# Substitutions in an antibody Fv against an AraC family regulator

The target is an AraC family transcriptional regulator from Gammaproteobacteria.

Target sequence, possibly a single domain: MVGEHYLPQPLSQVATKVGASAKTVTRIFTKETGMPYQSWRQQWRLLMAVQHLSEGKSVADTASELDFSSDSAFVSFFRQQTGETPGKYAGEGQ

Starting Fv: VH: EVKLVESGGGLVQPGGSLRLSCATSGFNFEDYYMAWVRQPPGKALEWLAFIRNFVDFGTTDYSASVKGRFTISRDNSQSILYLQMNTLRAEDSATYYCARGGTMSRAYRYWGQGTLVTVSA VL: QVLMTQTPLSLPVSLGDQASISCRSSQSLLKSNGNTYLEWYLQKPGQSPKLLIYKASNRFSGVPDRFSGSGSGTDFTLKISRVEAEDLGVYYCFQSFSDISTFGGGTKLEIK

Structure prediction before any mutation:
């Protein structure tokens, strides 16, 4: 089941702080951004991965910075999203 | 490159207040999770507080030992992390470190050199 | 709160020895996303801590391959295959599973 109705922990903390339901906070976020928070967060995660690699960070550092379980998990994610491995993407002329 | 420099430590009386600062440079501060960790002389590290990045709305969490007395905050425009410490006790005497996590990770790769806080009458 | 118990408190070694440090958590550190939120840090004398291992078994960039982390659930081990002088100091396990994180009590690796 896709967790579109689950409020991720940071959003649940915000909801508690402002006295709103998790459903209300999620709806406002979607209205203001045009997408569910988790989808937006995953797109940001991909953009940060590209940015880290372009800054010369290793695959291992990038995986750690972005909370992946391992280098392999990050490689799978990156390939799924972009069609390329992180090493091939970061290495121009390969 | 990445630098974290703590300041604001010193001698303070029990019941007093102190604000620690951590000046940061070499990275886009607002993208990163940040924490405060302390170490009493000759004792183990103790995690105190954590503040998330803008993506996660700057939300915070505190250890039970400091919740209600300490406040972690960040000034993203100046790239400074703060720890406001109120109602200080002798057991709060320690070296205080700021630490940088990842852009989504609570694994702290970068640490400052620490600032000493001494709570004594 | 998640309690982290390290053993031993002190581990005397000779250079070149293998060293093994244990860490036990009061609850599983495995989240439903498949991640195990256990880190290892080294604090050398007079220095700030340094990250060695993230997610139980992944060496961070620049960490020598003589360091290895293993374990799952509640029981974790850090191994050093051949201790060098630069490895001396205090090792801490750390859980980032809970919003309220905790360190273990530390294990001092020192020369016999």
């Amino acid at each position: 089941m896709v967790g579109e109705h689950y409020l991720p922990q940071p959003l649940s903390q915000v909801a508690t702080k402002v006295g709103a339901s998790a459903k209300t906070v999620t709806r406002i976020f979607t209205k203001e951004t045009g997408m569910p928070y988790q989808s937006w967060r995953q797109q940001w995660r991909l953009l940060m991965a590209v940015q880290h690699l372009s800054e010369g960070k290793s695959v291992a550092d990038t995986a750690s910075e972005l909370d992946f379980s391992s280098d392999s998990a990050f490689v799978s994610f990156f390939r799924q999203q972009t069609g390329e491995t992180p090493g091939k993407y970061a290495g121009e002329g390969q | 490159e990445v630098k974290l420099v703590e300041s604001g430590g010193g001698l303070v009386q029990p019941g007093g207040s102190l604000r620690l600062s951590c000046a940061t440079s070499g990275f886009n501060f607002e993208d990163y999770y940040m924490a405060w960790v302390r170490q009493p002389p000759g004792k183990a590290l103790e995690w105190l507080a954590f503040i998330r990045n803008f993506v996660d709305f700057g939300t915070t969490d505190y250890s039970a030992s400091v919740k209600g007395r300490f406040t972690i905050s960040r000034d993203n425009s100046q790239s400074i992390l703060y720890l406001q410490m109120n109602t200080l006790r002798a057991e709060d005497s320690a070296t205080y470190y700021c630490a940088r996590g990842g852009t989504m990770s609570r694994a702290y790769r970068y640490w400052g050199q620490g600032t000493l806080v001494t709570v004594s009458a | 709160q998640v309690l982290m118990t390290q053993t031993p408190l002190s581990l005397p070694v000779s250079l070149g020895d293998q060293a093994s440090i244990s860490c036990r958590s009061s609850q599983s550190l495995l989240k439903s996303n498949g991640n195990t939120y256990l880190e290892w840090y080294l604090q050398k004398p007079g220095q700030s801590p340094k990250l060695l291992i993230y997610k139980a078994s992944n060496r961070f960039s620049g960490v020598p391959d003589r360091f290895s982390g293993s374990g799952s659930g509640t029981d974790f081990t850090l191994k050093i295959s051949r201790v060098e002088a630069e490895d001396l100091g205090v090792y801490y396990c750390f859980q980032s599973f809970s919003d309220i994180s905790t360190f273990g009590g530390g294990t001092k690796l020192e020369i016999k």

All structures and binding outcomes here are predictions from a computational model, and none has been measured in an assay.

## The VH loops

Step 1 makes the substitution VH R106H (numbering is sequential along each chain). The original arginine, in CDR-H3, has no persistent contact with the target. The substitution is predicted to be affinity-reducing relative to the starting Fv, which remains the working design. The variant cannot be placed reliably on the target, and direct contacts do not explain the loss.

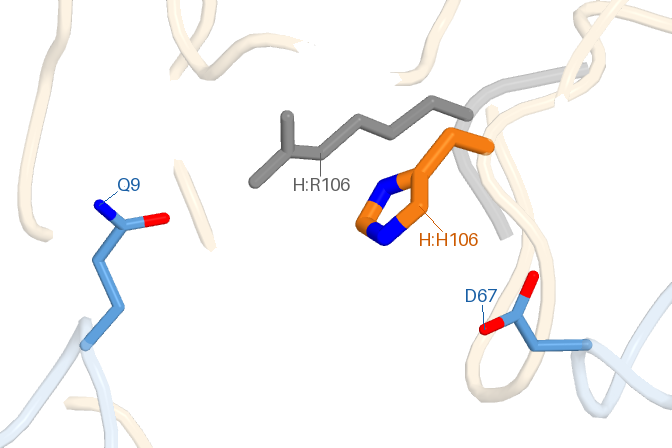
VH R106H near target Gln9 and Asp67, with the old side chain in gray, the new one in orange and target residues in blue. Each close-up shows one of several predicted models, with close polar atoms joined by dashes; the text counts only contacts that most of the models share.

Step 2 tests VH T103D in CDR-H3. The threonine lies against target Trp44 and Met48 and hydrogen-bonds to target His52 and the Glu65 backbone. The substitution lowers predicted affinity and is dropped. No dependable bound arrangement emerges, but a carboxylate would probably be costly to strip of water beside these largely nonpolar side chains.

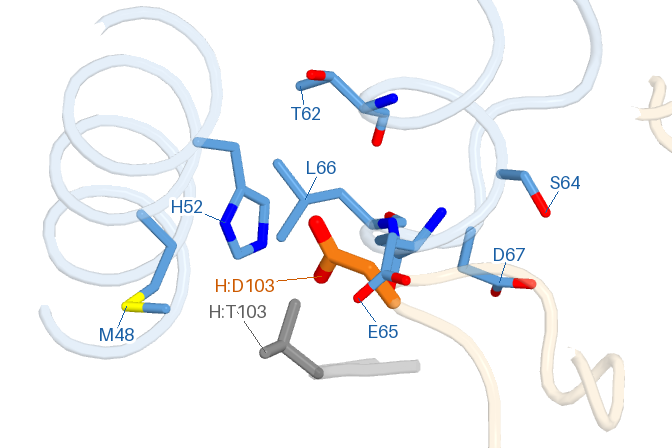
VH T103D with target Met48, His52, Glu65 and Leu66.

Step 3 introduces VH D31T in CDR-H1, where the aspartate also rests on target Trp44 and Met48. With threonine swapped in, the Fv is predicted to be a stronger binder, and it becomes the working design. Threonine keeps the same partners, while the Fv shifts on the target. VH Phe54 reaches target Leu7, VH Thr103 settles against target His52, VH Phe57 trades target Val14 for Val25, and VL Asn58 leaves target Ser70. Removing a charge from a hydrophobic patch is a likely benefit, although the shift may also contribute.

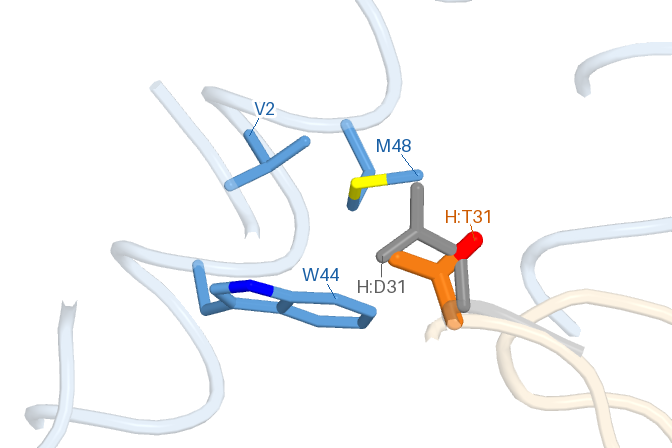
VH D31T with target Val2, Trp44 and Met48.

Step 4 is VH D56S in CDR-H2. This aspartate forms a salt bridge with target Arg41 and a hydrogen bond with target Tyr37. Predicted binding deteriorates sharply, so the aspartate stays. The variant's position is uncertain, but a short, neutral serine cannot supply the salt bridge and presumably leaves the arginine without its countercharge.

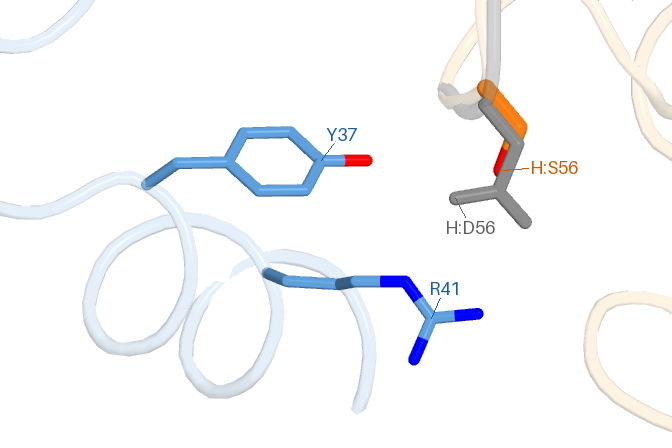
VH D56S beside target Tyr37 and Arg41.

Step 5 changes the neighbouring residue with VH V55Y. The valine sits against target Trp40 and Trp44, and its backbone hydrogen-bonds to target Tyr37. Computed binding after the substitution is far worse than that of the working design, and valine is retained. With no reliable model of the complex, one tentative explanation is that the tyrosine hydroxyl is poorly accommodated among the tryptophans.

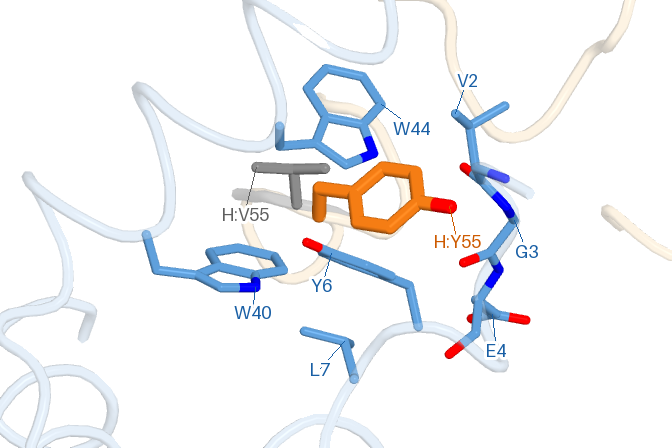
VH V55Y with target Tyr6, Leu7, Trp40 and Trp44.

## Aromatic and nonpolar side chains of both domains

Step 6 combines VH M104G with VL Y37N. The CDR-H3 methionine nestles among target Arg41, Trp44, Arg45 and Leu66 and shares a backbone hydrogen bond with target Glu65. The CDR-L1 tyrosine leans on target Asp67 and hydrogen-bonds to it. The pair is predicted to be strongly affinity-reducing and is discarded. New contacts cannot be assigned with confidence. Glycine probably leaves a cavity and asparagine may fall short of the aspartate, but the effects are not separated.

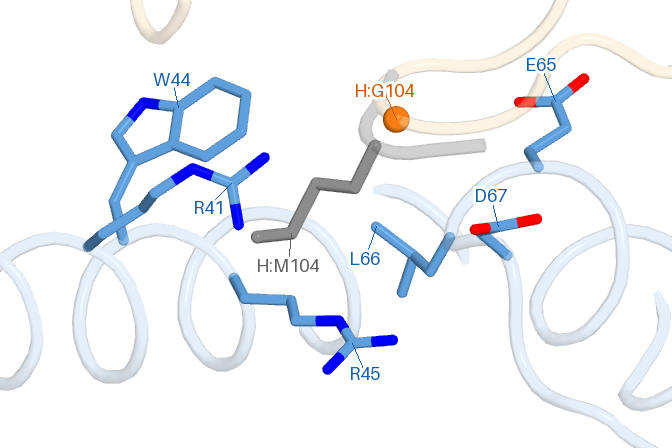
VH M104G with target Arg41, Trp44, Arg45, Glu65 and Leu66.

Step 7 makes VL Y37G alone, again removing the tyrosine that engages target Asp67. This lowers the computed affinity, and the working design is unchanged. Glycine makes no lasting contact, which suggests that the tyrosine's reach and hydroxyl are useful. The milder loss than in step 6 hints that VH Met104 matters too, though the VL replacements differ.

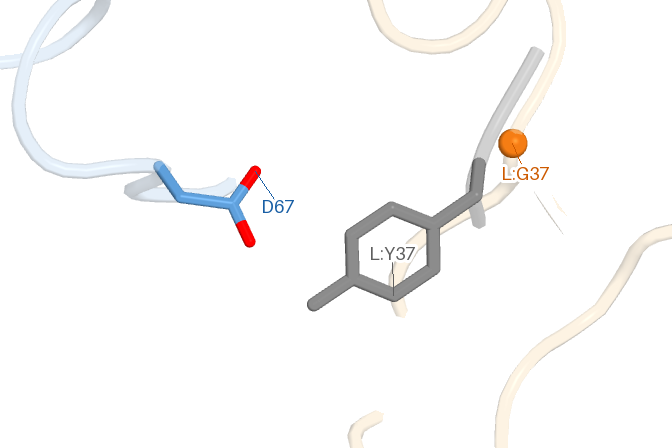
VL Y37G opposite target Asp67.

Step 8 tries VH V55F at the valine lying on target Trp40 and Trp44. With phenylalanine in place, the Fv is expected to bind about as well as the working design, which keeps valine. The ring preserves the valine's contacts and adds target Tyr6 and Arg41, while VH Phe54 gains target Tyr6 and VH Phe57 gains target Leu7. These additions bring no clear benefit. Because the ring is tolerated, the hydroxyl is a likelier cause of the loss in step 5 than bulk alone.

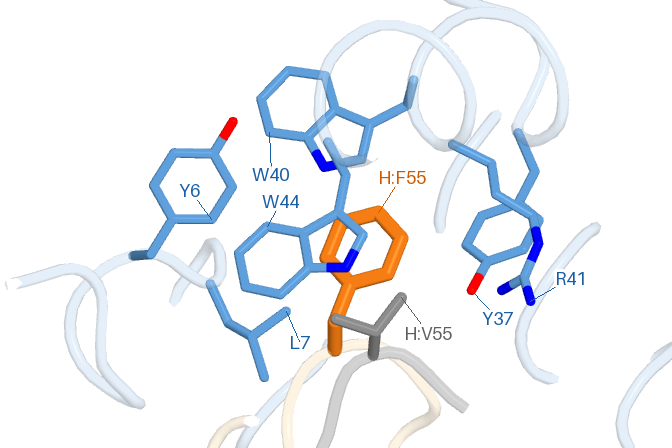
VH V55F among target Tyr6, Tyr37, Trp40, Arg41 and Trp44.

Step 9 is VH Y33K, at a CDR-H1 tyrosine that hydrogen-bonds to target Arg41. Modelled binding deteriorates, and the substitution is set aside. The complex is too uncertain to show where lysine goes. Losing the tyrosine's bond and bringing a positive charge toward the arginine are both plausible penalties.

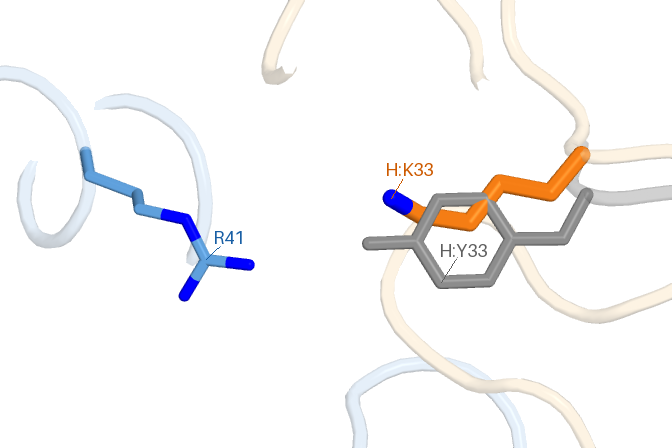
VH Y33K next to target Arg41.

Step 10 introduces VH F57A in CDR-H2, where the ring covers target Leu11, Ala15, Val25 and Tyr37. Predicted binding falls far below that of the working design, so phenylalanine remains. The variant has no well-defined placement, and a methyl group is probably too small to cover this broad hydrophobic surface.

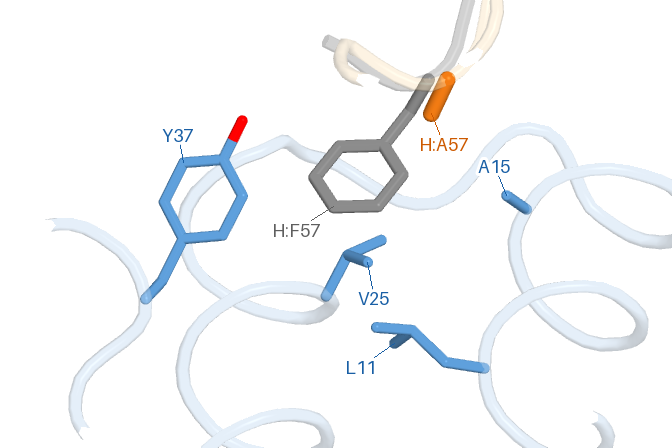
VH F57A with target Leu11, Ala15, Val25 and Tyr37.

## The VL side of the interface

Step 11 tests VL F60L in CDR-L2, where phenylalanine only grazes target Asp61. The substitution is predicted to be affinity-enhancing and is carried forward. Leucine makes fuller contact with that aspartate. Nearby, framework residue VL Tyr54 gains contact with target Ala63 and Ser70 and a hydrogen bond to the target Asp71 backbone, while VL Lys55 loses its packing against target Asp67. The smaller side chain may let this edge of the Fv sit closer.

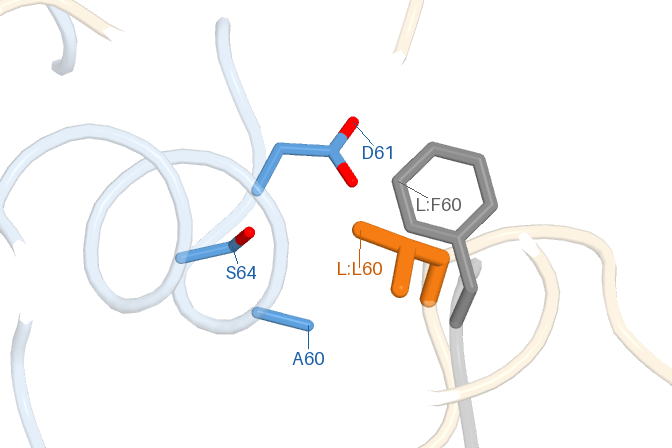
VL F60L with target Ala60, Asp61 and Ser64.

Step 12 makes VL N35D in CDR-L1. The asparagine touches target Ser69 and hydrogen-bonds to the backbone of target Asp67. The substitution reduces modelled affinity and is not kept. Aspartate still touches the serine but loses the hydrogen bond, although VL Lys55 adds contacts with target Asp67 and Phe68. A likely reason is that a hydrogen-bond donor has become a negative charge close to an acidic target residue.

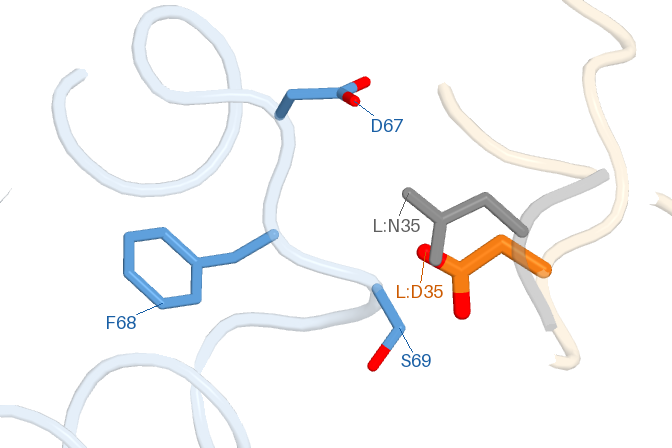
VL N35D beside target Asp67, Phe68 and Ser69.

## CDR-H3 and the neighbouring VH loops

Step 13 is VH F54R in CDR-H2, whose ring now lies against target Gly3, Glu4, Leu7 and Trp44. Swapping in arginine gives a weaker predicted binder, and phenylalanine is retained. Arginine finds no stable partner, even with an acidic residue nearby, and VH Glu30 loses its contacts with target Gly3 and Glu4. The site appears to reward nonpolar packing more than a potential charge pair.

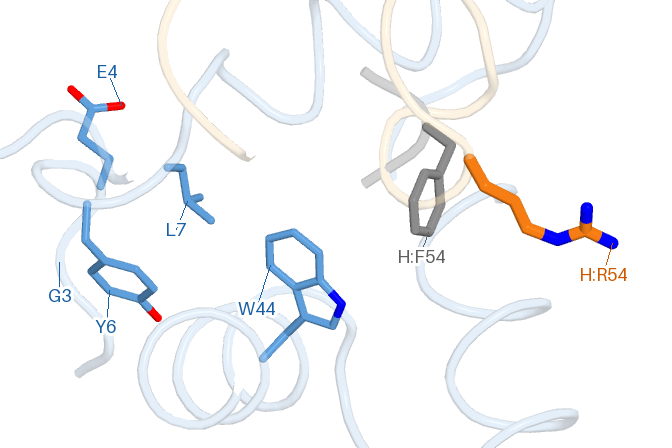
VH F54R with target Gly3, Glu4, Leu7 and Trp44.

Step 14 pairs VH Y33T with VH S105F. The tyrosine bonds to target Arg41, while the CDR-H3 serine hydrogen-bonds to the backbone of target Ser64 and Glu65 and touches target Asp67. Computed binding deteriorates greatly, and neither substitution is kept. No trustworthy complex results. Threonine may be too short to reach the arginine and phenylalanine may crowd the target backbone, but their shares of the loss are unknown.

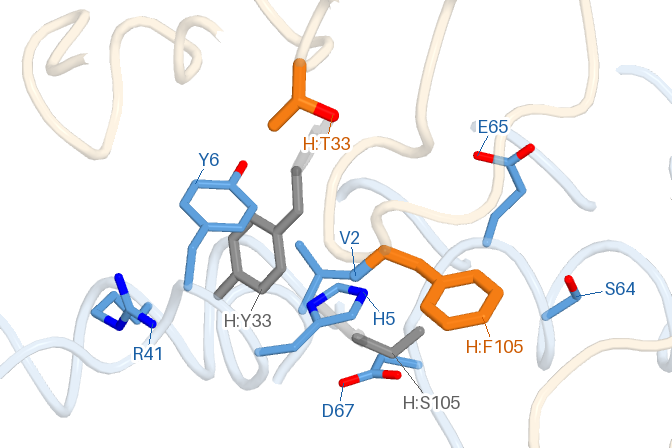
VH Y33T and VH S105F with target Arg41, Ser64, Glu65 and Asp67.

Step 15 combines VH N28D and VH Y33H in CDR-H1. The asparagine only brushes target Val2 and Gln51, and the tyrosine again bonds to target Arg41. Expected binding is much poorer than that of the working design, which stays as it is. The variant's contacts are unresolved. Every replacement of VH Tyr33 accompanies a loss, consistent with a need for its long reach and hydroxyl, though VH N28D may contribute here.

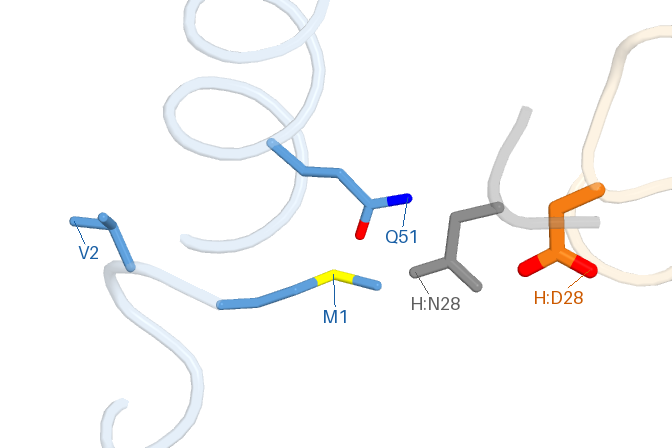
VH N28D near target Met1, Val2 and Gln51.

Step 16 introduces VH A107S at a CDR-H3 alanine in marginal contact with target Ser64. The prediction classes it as affinity-enhancing, and it joins the working design. The new serine hydrogen-bonds to target Ser64, while VH Thr103 loses its contact with target Met48 and its side-chain bond to the target Glu65 backbone. The added hydroxyl probably outweighs these losses by reaching a polar partner with little extra bulk.

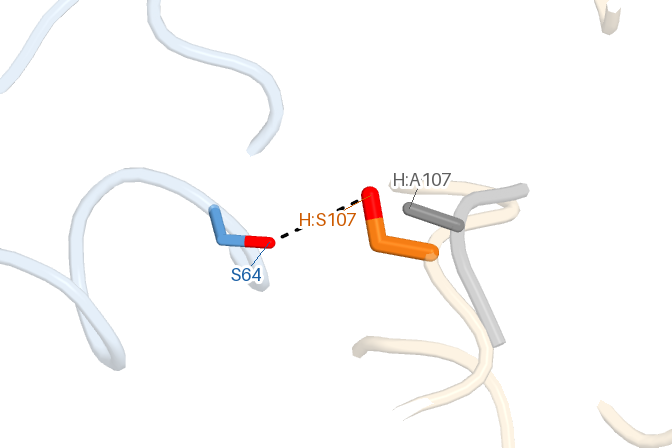
VH A107S facing target Ser64.

Step 17 makes VH T103L together with VL F97V. The threonine touches target Trp44, hydrogen-bonds to target His52 and pairs its backbone with that of target Glu65. The CDR-L3 phenylalanine has no consistent target contact. Together the substitutions raise predicted affinity, and both are carried forward.

Leucine keeps the backbone bond and fits among target Trp44, Met48, His52, Glu65 and Leu66, while VL Val97 remains without a regular target partner. VH Tyr32 now hydrogen-bonds to target His52 and touches target Glu65, VH Arg109 rests against target Asp61, and VH Arg100 is no longer close to the like charge of target Lys57. Hydrogen bonds from VH Ser105 and VL Asn35 to the target backbone at Glu65 and Asp67, respectively, are lost. Better filling of a hydrophobic pocket would agree with step 2, but an indirect effect of VL F97V cannot be excluded.

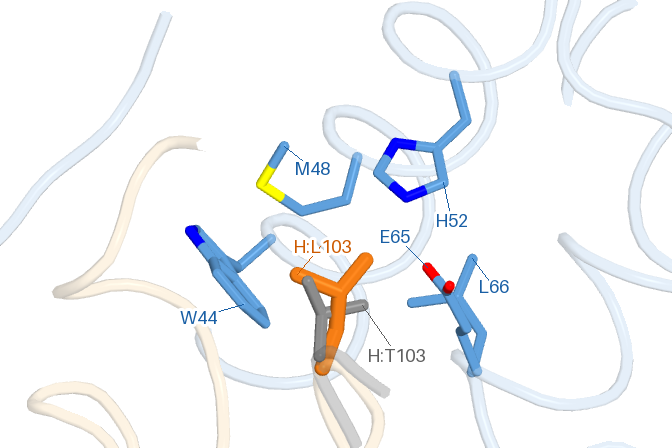
VH T103L with target Trp44, Met48, His52, Glu65 and Leu66.

Step 18 tests VH T31V, where threonine now contacts target Trp44. With valine swapped in, the Fv is predicted to bind much like the working design, so threonine stays. Valine touches both target Trp44 and Met48, while VH Tyr32 loses its packing against target Glu65. The hydroxyl seems dispensable, supporting the idea that step 3 benefits from removing a charge.

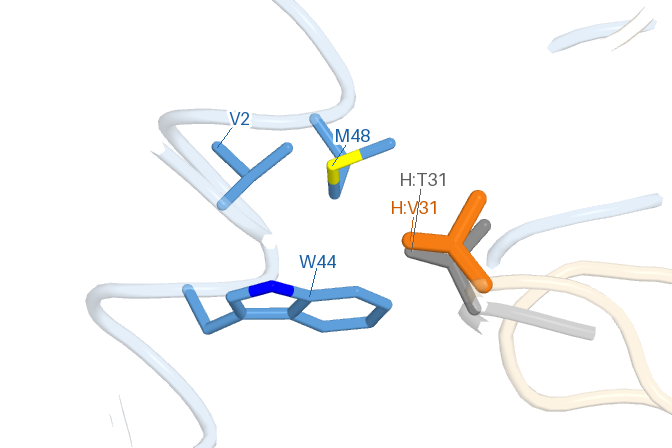
VH T31V with target Val2, Trp44 and Met48.

## The interface as a whole

The best design is the one from step 17, carrying VH D31T, T103L and A107S with VL F60L and F97V. It is predicted to bind far better than the starting Fv, and its interface is modelled with moderate confidence.

Final Fv: VH: EVKLVESGGGLVQPGGSLRLSCATSGFNFETYYMAWVRQPPGKALEWLAFIRNFVDFGTTDYSASVKGRFTISRDNSQSILYLQMNTLRAEDSATYYCARGGLMSRSYRYWGQGTLVTVSA VL: QVLMTQTPLSLPVSLGDQASISCRSSQSLLKSNGNTYLEWYLQKPGQSPKLLIYKASNRLSGVPDRFSGSGSGTDFTLKISRVEAEDLGVYYCFQSVSDISTFGGGTKLEIK

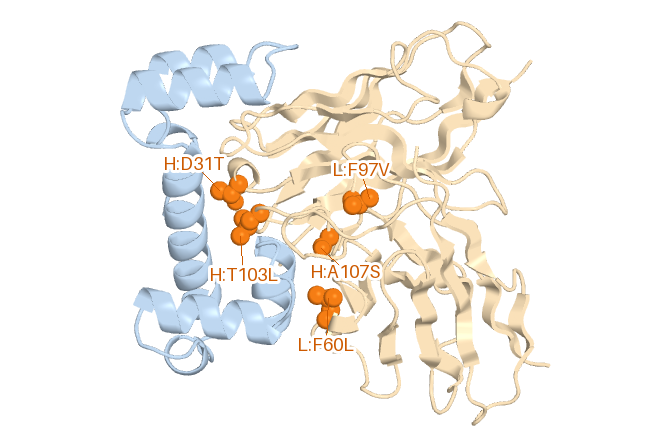
The final complex, with the target in pale blue, the Fv in pale orange and side chains that differ from the start as orange spheres.

The predictions favor uncharged, mostly nonpolar side chains around target Trp44 and Met48: threonine or valine at VH 31, valine or phenylalanine at VH 55 and, on evidence from paired substitutions, leucine at VH 103 and methionine at VH 104. VH Phe54 and VH Phe57 extend this cover toward target Leu7 and Leu11. The favored polar groups have specific partners, with VH Asp56 and VH Tyr33 engaging target Arg41, VH Ser107 engaging target Ser64, and VL Tyr37 engaging target Asp67. At VL 60, leucine is preferred to phenylalanine.

The predictions disfavor aspartate at VH 31, VH 103 or VL 35, lysine at VH 33, arginine at VH 54 and tyrosine at VH 55. They also argue against shortening VH Asp56, VH Phe57 or VL Tyr37 and, less certainly, against enlarging VH Ser105. VH Arg106 is preferred to histidine despite lacking a lasting contact, so a residue without a target partner is not necessarily free to change.